# Shaping a minibinder against a Marivirga thioredoxin

An exposed isoleucine sits among lysines and arginines on one helix of thiol reductase thioredoxin from Marivirga lumbricoides, presenting a greasy spot on a positively charged surface. An 84-residue minibinder was modelled against this site. All structures and outcomes here were computed, and none was measured.

Target sequence: MIELTEDNLKEIVETNDMVMVQYGATWCGNCKITKPKFRRLGDENENIKFVYVDAEKLPNSRALAEVSNLPTFAGFRNGKLVNSVAGNKPSIITDLLNEVTNN

Starting binder: GLSEEKRRLARIVIETLREIVGKDDEAGRKILSQVKDFMRIRLEDDEDEDEFLEDLIDFIEDLAKDNGLDDSIVERFIEKLKER

The predicted pose of the binder on its target:
């Protein structure tokens, strides 16, 4: 899992076949709760880039998806947004991963 | 509605953590409160227990770091869980 420090998610999305993103913020308790599963799935799926983005610090990276609530998960394939889903249920991450891998 | 097995797991986790962090006033109480939230939100009846515990340990590592505590809290937590 990459914790993004530069506002360059667009480059990552354009140079990798499949990308998973968790949008969060330092004040977001639910983001901290969902982050371990997101990280573990990234470790289990090394062929897919898993990126954690601070949606308050990285506005250009935030703009690649519709981020109105946190956490928001976004899936990208071949440089294009497949879907974005807000929420804290564990199944959101796995369902989105399946959408990305099946497109 | 969690099952009794999952409720028992939640009780064991919280009791174990309370033995370890209760010596720090504010940081220990904050970590315990955040782990209670983790148990309430993440723990589901069909959750794989090994994957859940792996994620919980990772969560506690992040909390310790955020509160300026060292990694020994995680090692003590794991050790105490094994005793139960």
């Amino acid at each position: 899992m990459i914790e993004l420090t530069e506002d360059n998610l667009k480059e990552i999305v354009e140079t990798n076949d499949m990308v998973m993103v968790q949008y969060g913020a330092t004040w977001c308790g639910n983001c901290k709760i969902t982050k371990p599963k997101f990280r573990r799935l990234g470790d289990e799926n090394e062929n897919i880039k898993f990126v954690y983005v601070d949606a308050e610090k990285l506005p250009n990276s935030r703009a690649l998806a519709e981020v109105s609530n946190l956490p928001t998960f976004a899936g990208f394939r071949n440089g294009k947004l497949v879907n974005s889903v807000a929420g804290n249920k564990p199944s959101i991450i796995t369902d989105l991963l399946n959408e990305v891998t099946n497109n | 509605g969690l099952s009794e097995e999952k409720r028992r797991l939640a009780r064991i986790v919280i009791e174990t953590l309370r033995e370890i962090v209760g010596k720090d006033d504010e940081a220990g109480r904050k970590i315990l409160s955040q782990v209670k939230d983790f148990m309430r939100i993440r723990l589901e009846d069909d959750e794989d227990e090994d994957e859940f515990l792996e994620d919980l340990i990772d969560f506690i590592e992040d909390l310790a770091k955020d509160n300026g505590l060292d990694d020994s809290i995680v090692e003590r937590f794991i050790e105490k869980l094994k005793e139960r």

The binder's second helix lay against target Ile33 and Pro90, while its acidic third helix faced target Lys32, Pro36, Lys37, Arg39 and Arg40. Each candidate was made from, and compared with, the best design so far, called the parent.

## Arg42→Trp and Glu47→Leu

Binder Arg42 rested on target Ile33 and Pro90, and loop residue Glu47 grazed that proline. With both mutated, predicted binding was weaker than the parent's. Trp42 also reached target Thr34 and Lys37, and Leu47 settled on the proline, but binder Glu51 lost its salt bridge to target Arg40, which may have outweighed the added packing.

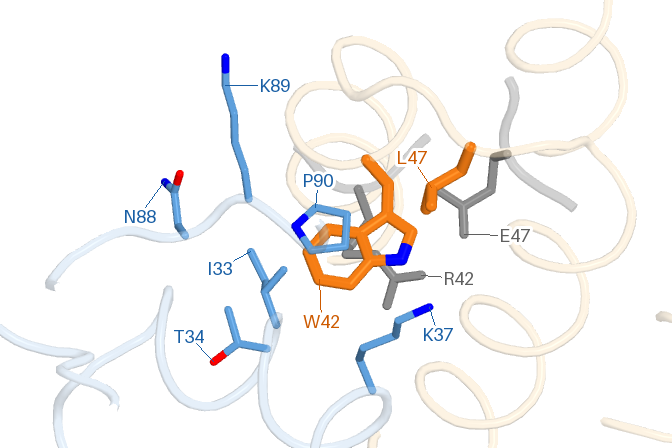
Arg42→Trp and Glu47→Leu near target Ile33, Lys37 and Pro90, with old side chains gray, new ones orange and target residues blue. Only one of the repeated predictions is pictured each time, with dashes for its possible hydrogen bonds; the text follows the consensus of the predictions, so the two can differ.

## Glu51→Tyr and Asp66→Gln

Binder Glu51 and Asp66 formed salt bridges with target Arg40 and Lys32, respectively. Modelled affinity came out lower for this candidate. Tyr51 still leaned on the arginine and Gln66 hydrogen-bonded to the lysine, but neutral contacts were probably poor substitutes for ion pairs on so basic a surface.

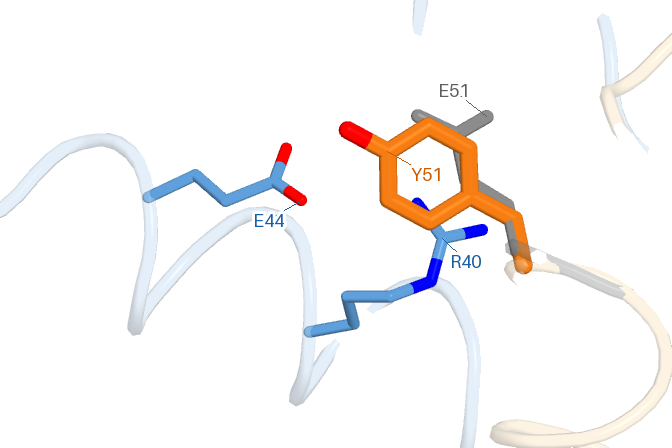
Glu51→Tyr beside target Arg40 and Glu44.

## Asp55→Ile and Asp66→Glu

Binder Asp55 nestled against target Pro36 and Lys37 and paired with Arg40, while Asp66 paired with target Lys32. These mutations were expected to weaken the complex. Glu66 preserved its salt bridge, whereas Ile55 gave up both the charge pairing and the proline contact, making it the likelier cause.

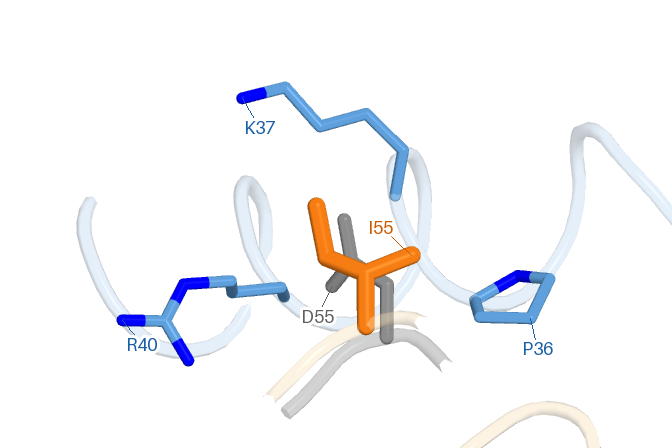
Asp55→Ile beside target Pro36, Lys37 and Arg40.

## Glu51→Asp and Glu54→Asp

Both binder glutamates touched target Arg40, with Glu51 supplying a salt bridge. Their shortened versions gave predicted binding on par with the parent's. Asp51 kept the bridge and Asp54 fell out of steady contact, suggesting that the contact at 54 was peripheral.

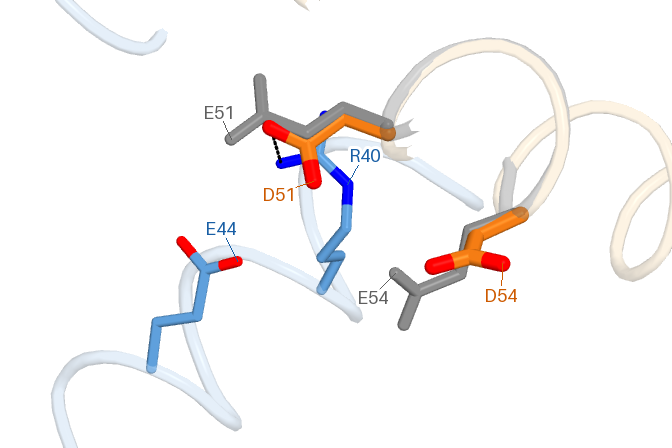
Glu51→Asp and Glu54→Asp near target Arg40 and Glu44.

## Asp37→Phe, Asp55→Glu and Asp58→Gln

Binder Asp37 only brushed target Ile33, while Asp55 and Asp58 flanked target Pro36 and paired with Arg40 and Arg39, respectively. Computed binding strength fell sharply. The candidate could not be placed reliably on the target, so any explanation is tentative, but lengthening one central acid and neutralizing its neighbor may have spoiled the fit.

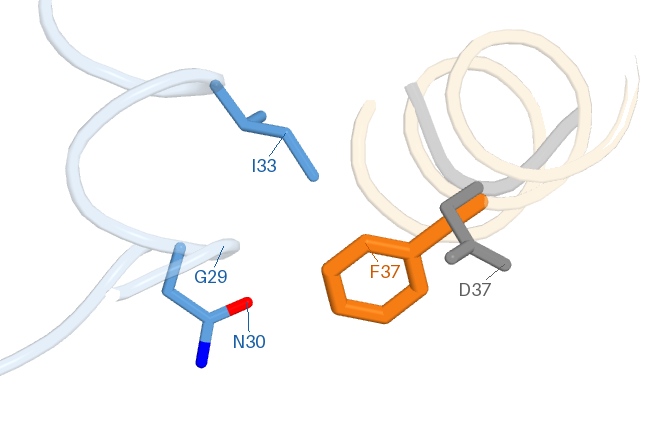
Asp37→Phe near target Gly29, Asn30 and Ile33, with the candidate laid onto the parent's pose.

## Asp37→Asn and Glu44→Gln

Binder Asp37 skimmed target Ile33, and binder Glu44 lay on target Pro90. Converting both acids to amides was expected to leave the complex about as stable. Each amide made only a glancing contact with the same partner. Neither acid had formed a salt bridge with the target, which probably made their charges dispensable.

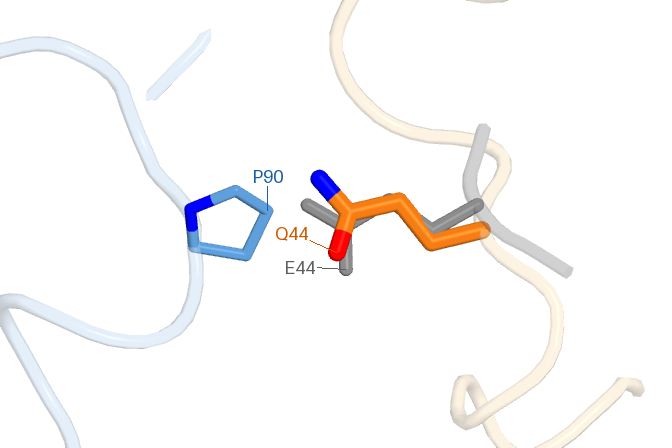
Glu44→Gln beside target Pro90.

## Phe38→Met and Ile41→His

Binder Phe38 and Ile41 both covered target Ile33, and Ile41 also reached target Asn88. This candidate's predicted binding was weaker. Both replacements still touched the isoleucine, but the asparagine contact disappeared. A flexible methionine and a polar histidine plausibly made a looser cover for the hydrophobic spot.

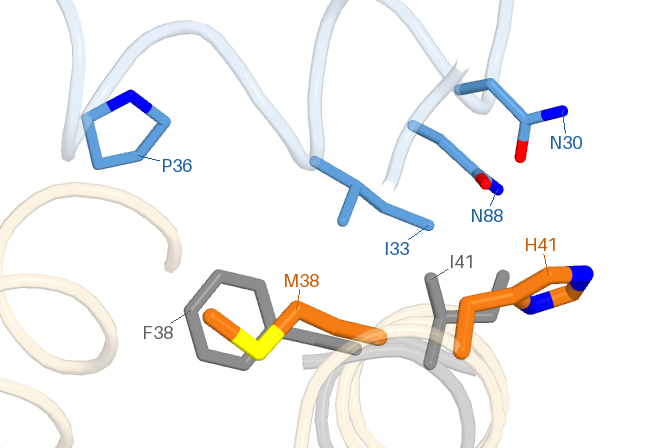
Phe38→Met and Ile41→His near target Ile33 and Asn88.

## Asp37→Gln and Glu51→Asp

Binder Asp37 sat at the fringe of target Ile33, and Glu51 paired with target Arg40. Modelled affinity stayed roughly level with the parent's. Gln37 now lay against the isoleucine, to no evident benefit, and Asp51 retained the salt bridge. Either acid seemed adequate at 51.

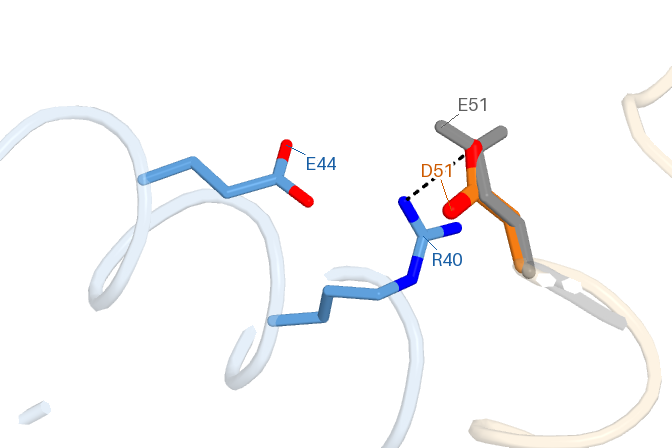
Glu51→Asp beside target Arg40 and Glu44.

## Glu51→Leu and Asp55→Phe

Binder Glu51 and Asp55 both formed salt bridges to target Arg40. Making them hydrophobic was expected to weaken the complex severely. No trustworthy binding mode emerged, probably because the arginine had been deprived of its acidic partners.

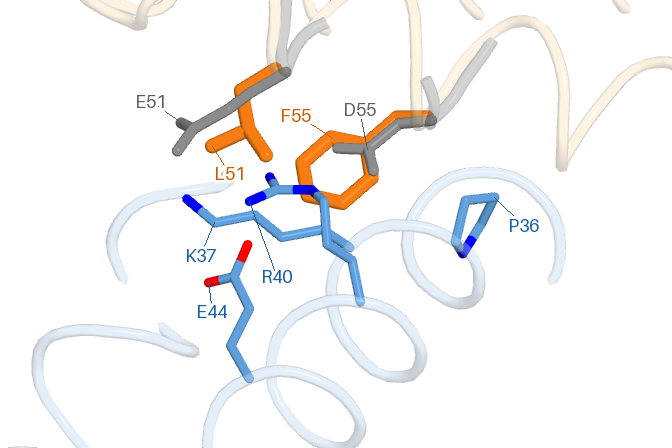
Glu51→Leu and Asp55→Phe near target Pro36, Lys37 and Arg40, superimposed on the parent's pose.

## Glu51→Asp, Phe52→Met and Asp66→Glu

Binder Glu51 paired with target Arg40 and Asp66 with target Lys32, while Phe52 had no lasting target contact. Predicted binding was stronger, and this candidate became the parent, carrying all three mutations forward.

Both salt bridges survived, and Met52 remained clear of the target. In the binder's loop, Asp45 and Glu47 met target Pro90, and Glu47 paired with target Lys37. Those loop contacts had also appeared in the candidate with Asp55→Ile, so they do not explain the gain alone, and no single mutation can be credited.

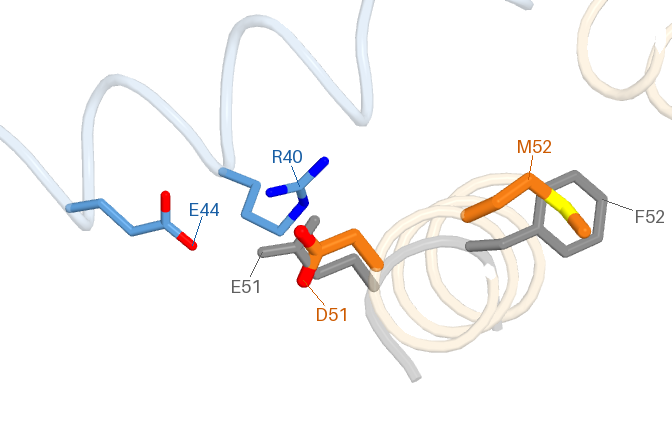
Glu51→Asp and Phe52→Met near target Arg40 and Glu44.

## Gln34→Glu, Phe38→Asp and Phe59→Ile

Binder Gln34 grazed target Lys32, Phe38 covered target Ile33, and Phe59 spanned target Lys32, Ile33 and Pro36. Computed affinity was far below the new parent's. Glu34 made no steady contact, Asp38 scarcely reached the isoleucine, and Ile59 kept only the proline. Uncovering target Ile33 was the likely cost, and extra negative charge did not compensate.

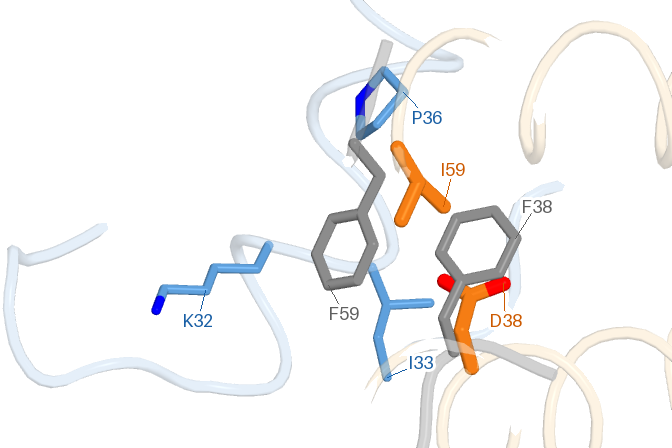
Phe38→Asp and Phe59→Ile near target Lys32, Ile33 and Pro36.

## Arg42→Gln, Asp55→Asn and Asp62→Lys

Binder Arg42 lay on target Ile33 and Pro90, while Asp55 and Asp62 paired with target Arg40 and Arg39, respectively. Together the mutations were expected to destabilize the complex greatly. The model found no convincing placement. Removing acids from both arginines, and confronting one with a lysine, probably undid the charge complementarity.

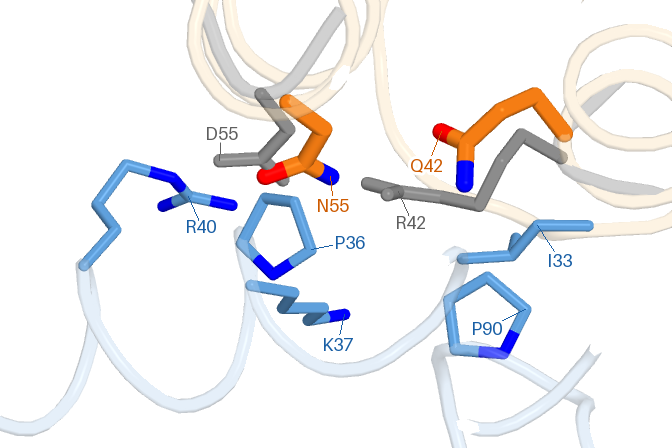
Arg42→Gln and Asp55→Asn near target Ile33, Arg40 and Pro90, overlaid on the parent's pose.

## Phe38→Ile and Asp55→Gly

Binder Phe38 sat on target Ile33, and Asp55 paired with target Arg40. This candidate's predicted binding was much weaker, and its position on the target was uncertain. Isoleucine offers less surface than phenylalanine, while glycine removes the carboxylate and tends to loosen a helix, so either could have contributed.

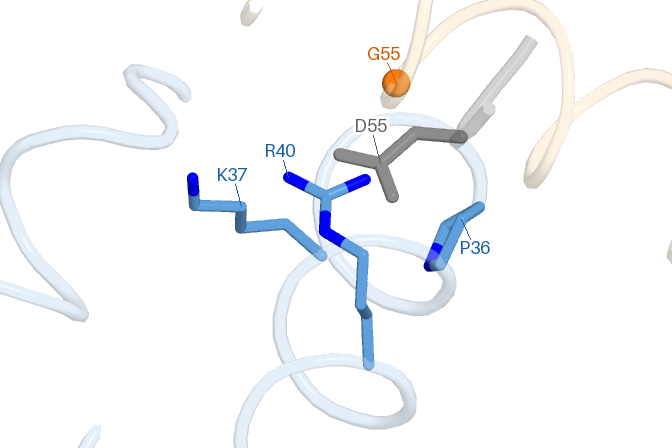
Asp55→Gly beside target Pro36, Lys37 and Arg40.

## Arg42→Lys and Glu47→Arg

Binder Arg42 touched target Ile33 and Pro90, and Glu47 paired with target Lys37. Modelled binding strength dropped. Lys42 kept only the proline, and Arg47 turned to target Asp95. Binder Asp48 and Asp50 took over the lysine, but Asp51 lost target Arg40, suggesting that the loop had rearranged at that salt bridge's expense.

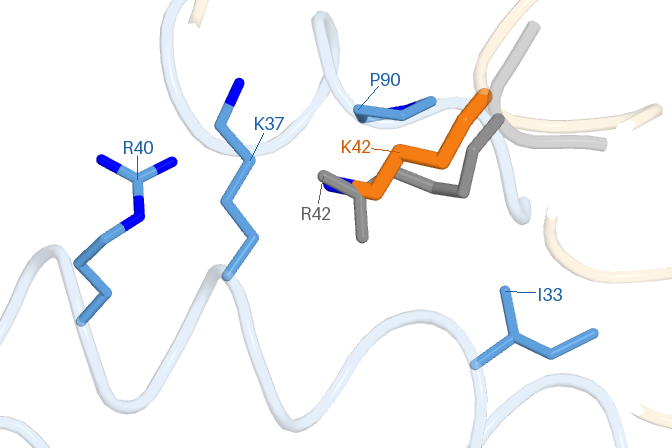
Arg42→Lys near target Ile33, Lys37, Arg40 and Pro90.

## Arg42→Ile, Asp55→Glu and Glu66→Lys

Binder Arg42 contacted target Ile33 and Pro90, while Asp55 and Glu66 paired with target Arg40 and Lys32, respectively. The complex was expected to be far weaker, and no dependable arrangement was found. Repulsion between binder Lys66 and target Lys32 is one plausible cause, though the other mutations cannot be excluded.

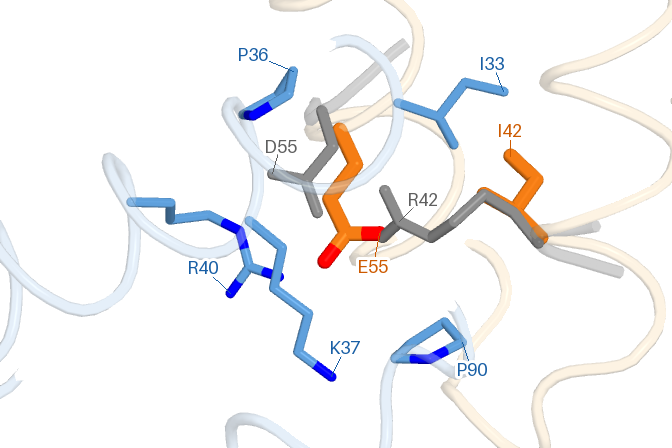
Arg42→Ile and Asp55→Glu near target Ile33, Arg40 and Pro90, placed on the parent's pose.

## Phe59→Tyr and Glu66→Trp

Binder Phe59 lay across target Lys32, Ile33 and Pro36, and Glu66 paired with that lysine. Predicted binding was weaker than the parent's. Tyr59 kept the same neighbors, whereas Trp66 merely rested against the lysine. The missing salt bridge was the most visible loss, although the tyrosine's hydroxyl may also have carried a cost.

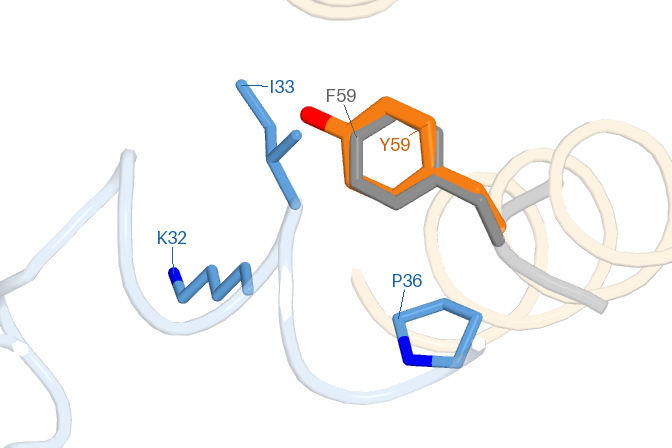
Phe59→Tyr against target Lys32, Ile33 and Pro36.

## Asp55→Glu and Phe59→Ile

Binder Asp55 touched target Pro36 and Lys37 and paired with Arg40, while Phe59 reached target Lys32, Ile33 and Pro36. Computed affinity was much lower. Glu55 preserved the aspartate's contacts, but Ile59 again held only the proline. That points toward the missing ring, without clearing glutamate, since every candidate carrying Glu55 had fared badly.

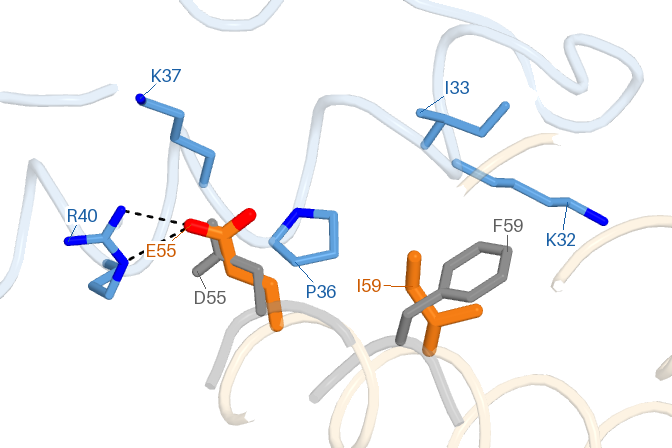
Asp55→Glu and Phe59→Ile near target Lys32, Ile33, Pro36 and Arg40.

## Phe38→Gln, Glu47→Arg and Asp62→Glu

Binder Phe38 covered target Ile33, while Glu47 and Asp62 paired with target Lys37 and Arg39, respectively. These mutations were expected to weaken the complex drastically, and the binder's placement became unreliable. A polar group over the isoleucine and a reversed charge near the lysine seem likelier causes than the longer acid at 62.

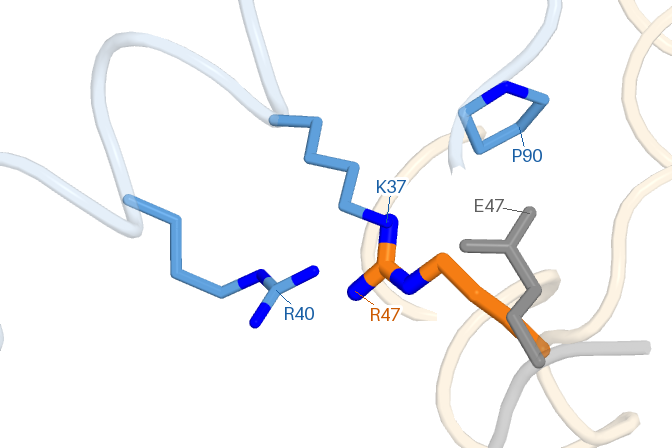
Glu47→Arg near target Lys37, Arg40 and Pro90, shown on the parent's pose.

## Arg18→Glu and Gln34→Leu

Binder Arg18, on the first helix, had no steady target contact, and Gln34 just brushed target Lys32. This candidate's predicted binding was stronger, and both mutations were kept. Leu34 lightly touched target Gly29, Lys32 and Ile33, perhaps extending the hydrophobic cover. Glu18 stayed out of contact but made the binder more negative, which could suit the basic site. Such faint contacts do not settle which mutation mattered.

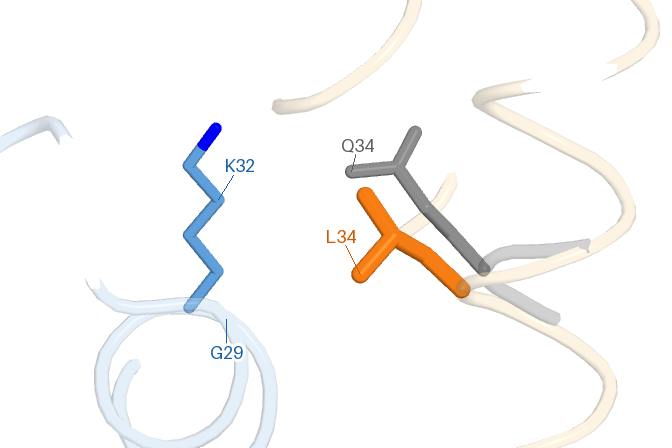
Gln34→Leu near target Gly29 and Lys32.

## The overall best design

That last candidate was the best overall, with a confidently modelled interface and stronger predicted binding than the starting binder. It carried Arg18→Glu, Gln34→Leu, Glu51→Asp, Phe52→Met and Asp66→Glu.

Final binder: GLSEEKRRLARIVIETLEEIVGKDDEAGRKILSLVKDFMRIRLEDDEDEDDMLEDLIDFIEDLAKENGLDDSIVERFIEKLKER

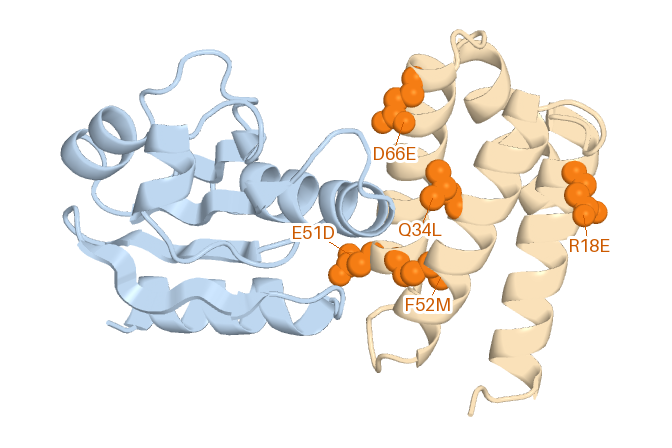
The final complex, with the target pale blue, the binder pale orange and side chains that differ from the start as orange spheres.

## What this target wants from a binder

The predictions favored a hydrophobic center bordered by acids, although mutations always came in groups, so individual assignments remain inferences. Binder Phe38, Ile41 and Phe59 covered target Ile33, with Phe59 also spanning target Lys32 and Pro36. Phenylalanine was preferred at 38 and 59, and leucine fitted at the rim at 34. Binder Arg42, against target Pro90, was best left alone.

Around that center, the models favored carboxylates: binder Asp51 and Asp55 for target Arg40, Asp58 and Asp62 for target Arg39, Glu47 for target Lys37, and Glu66 for target Lys32. Either acid served at 51 and 66, but every candidate that replaced Asp55 was predicted to bind more weakly. Binder positions 37, 44 and 54 tolerated conservative changes.

On this evidence, avoid shrinking the phenylalanines or making them polar, trading salt bridges for hydrophobic bulk, or putting positive charge where an acid meets the target's lysines and arginines.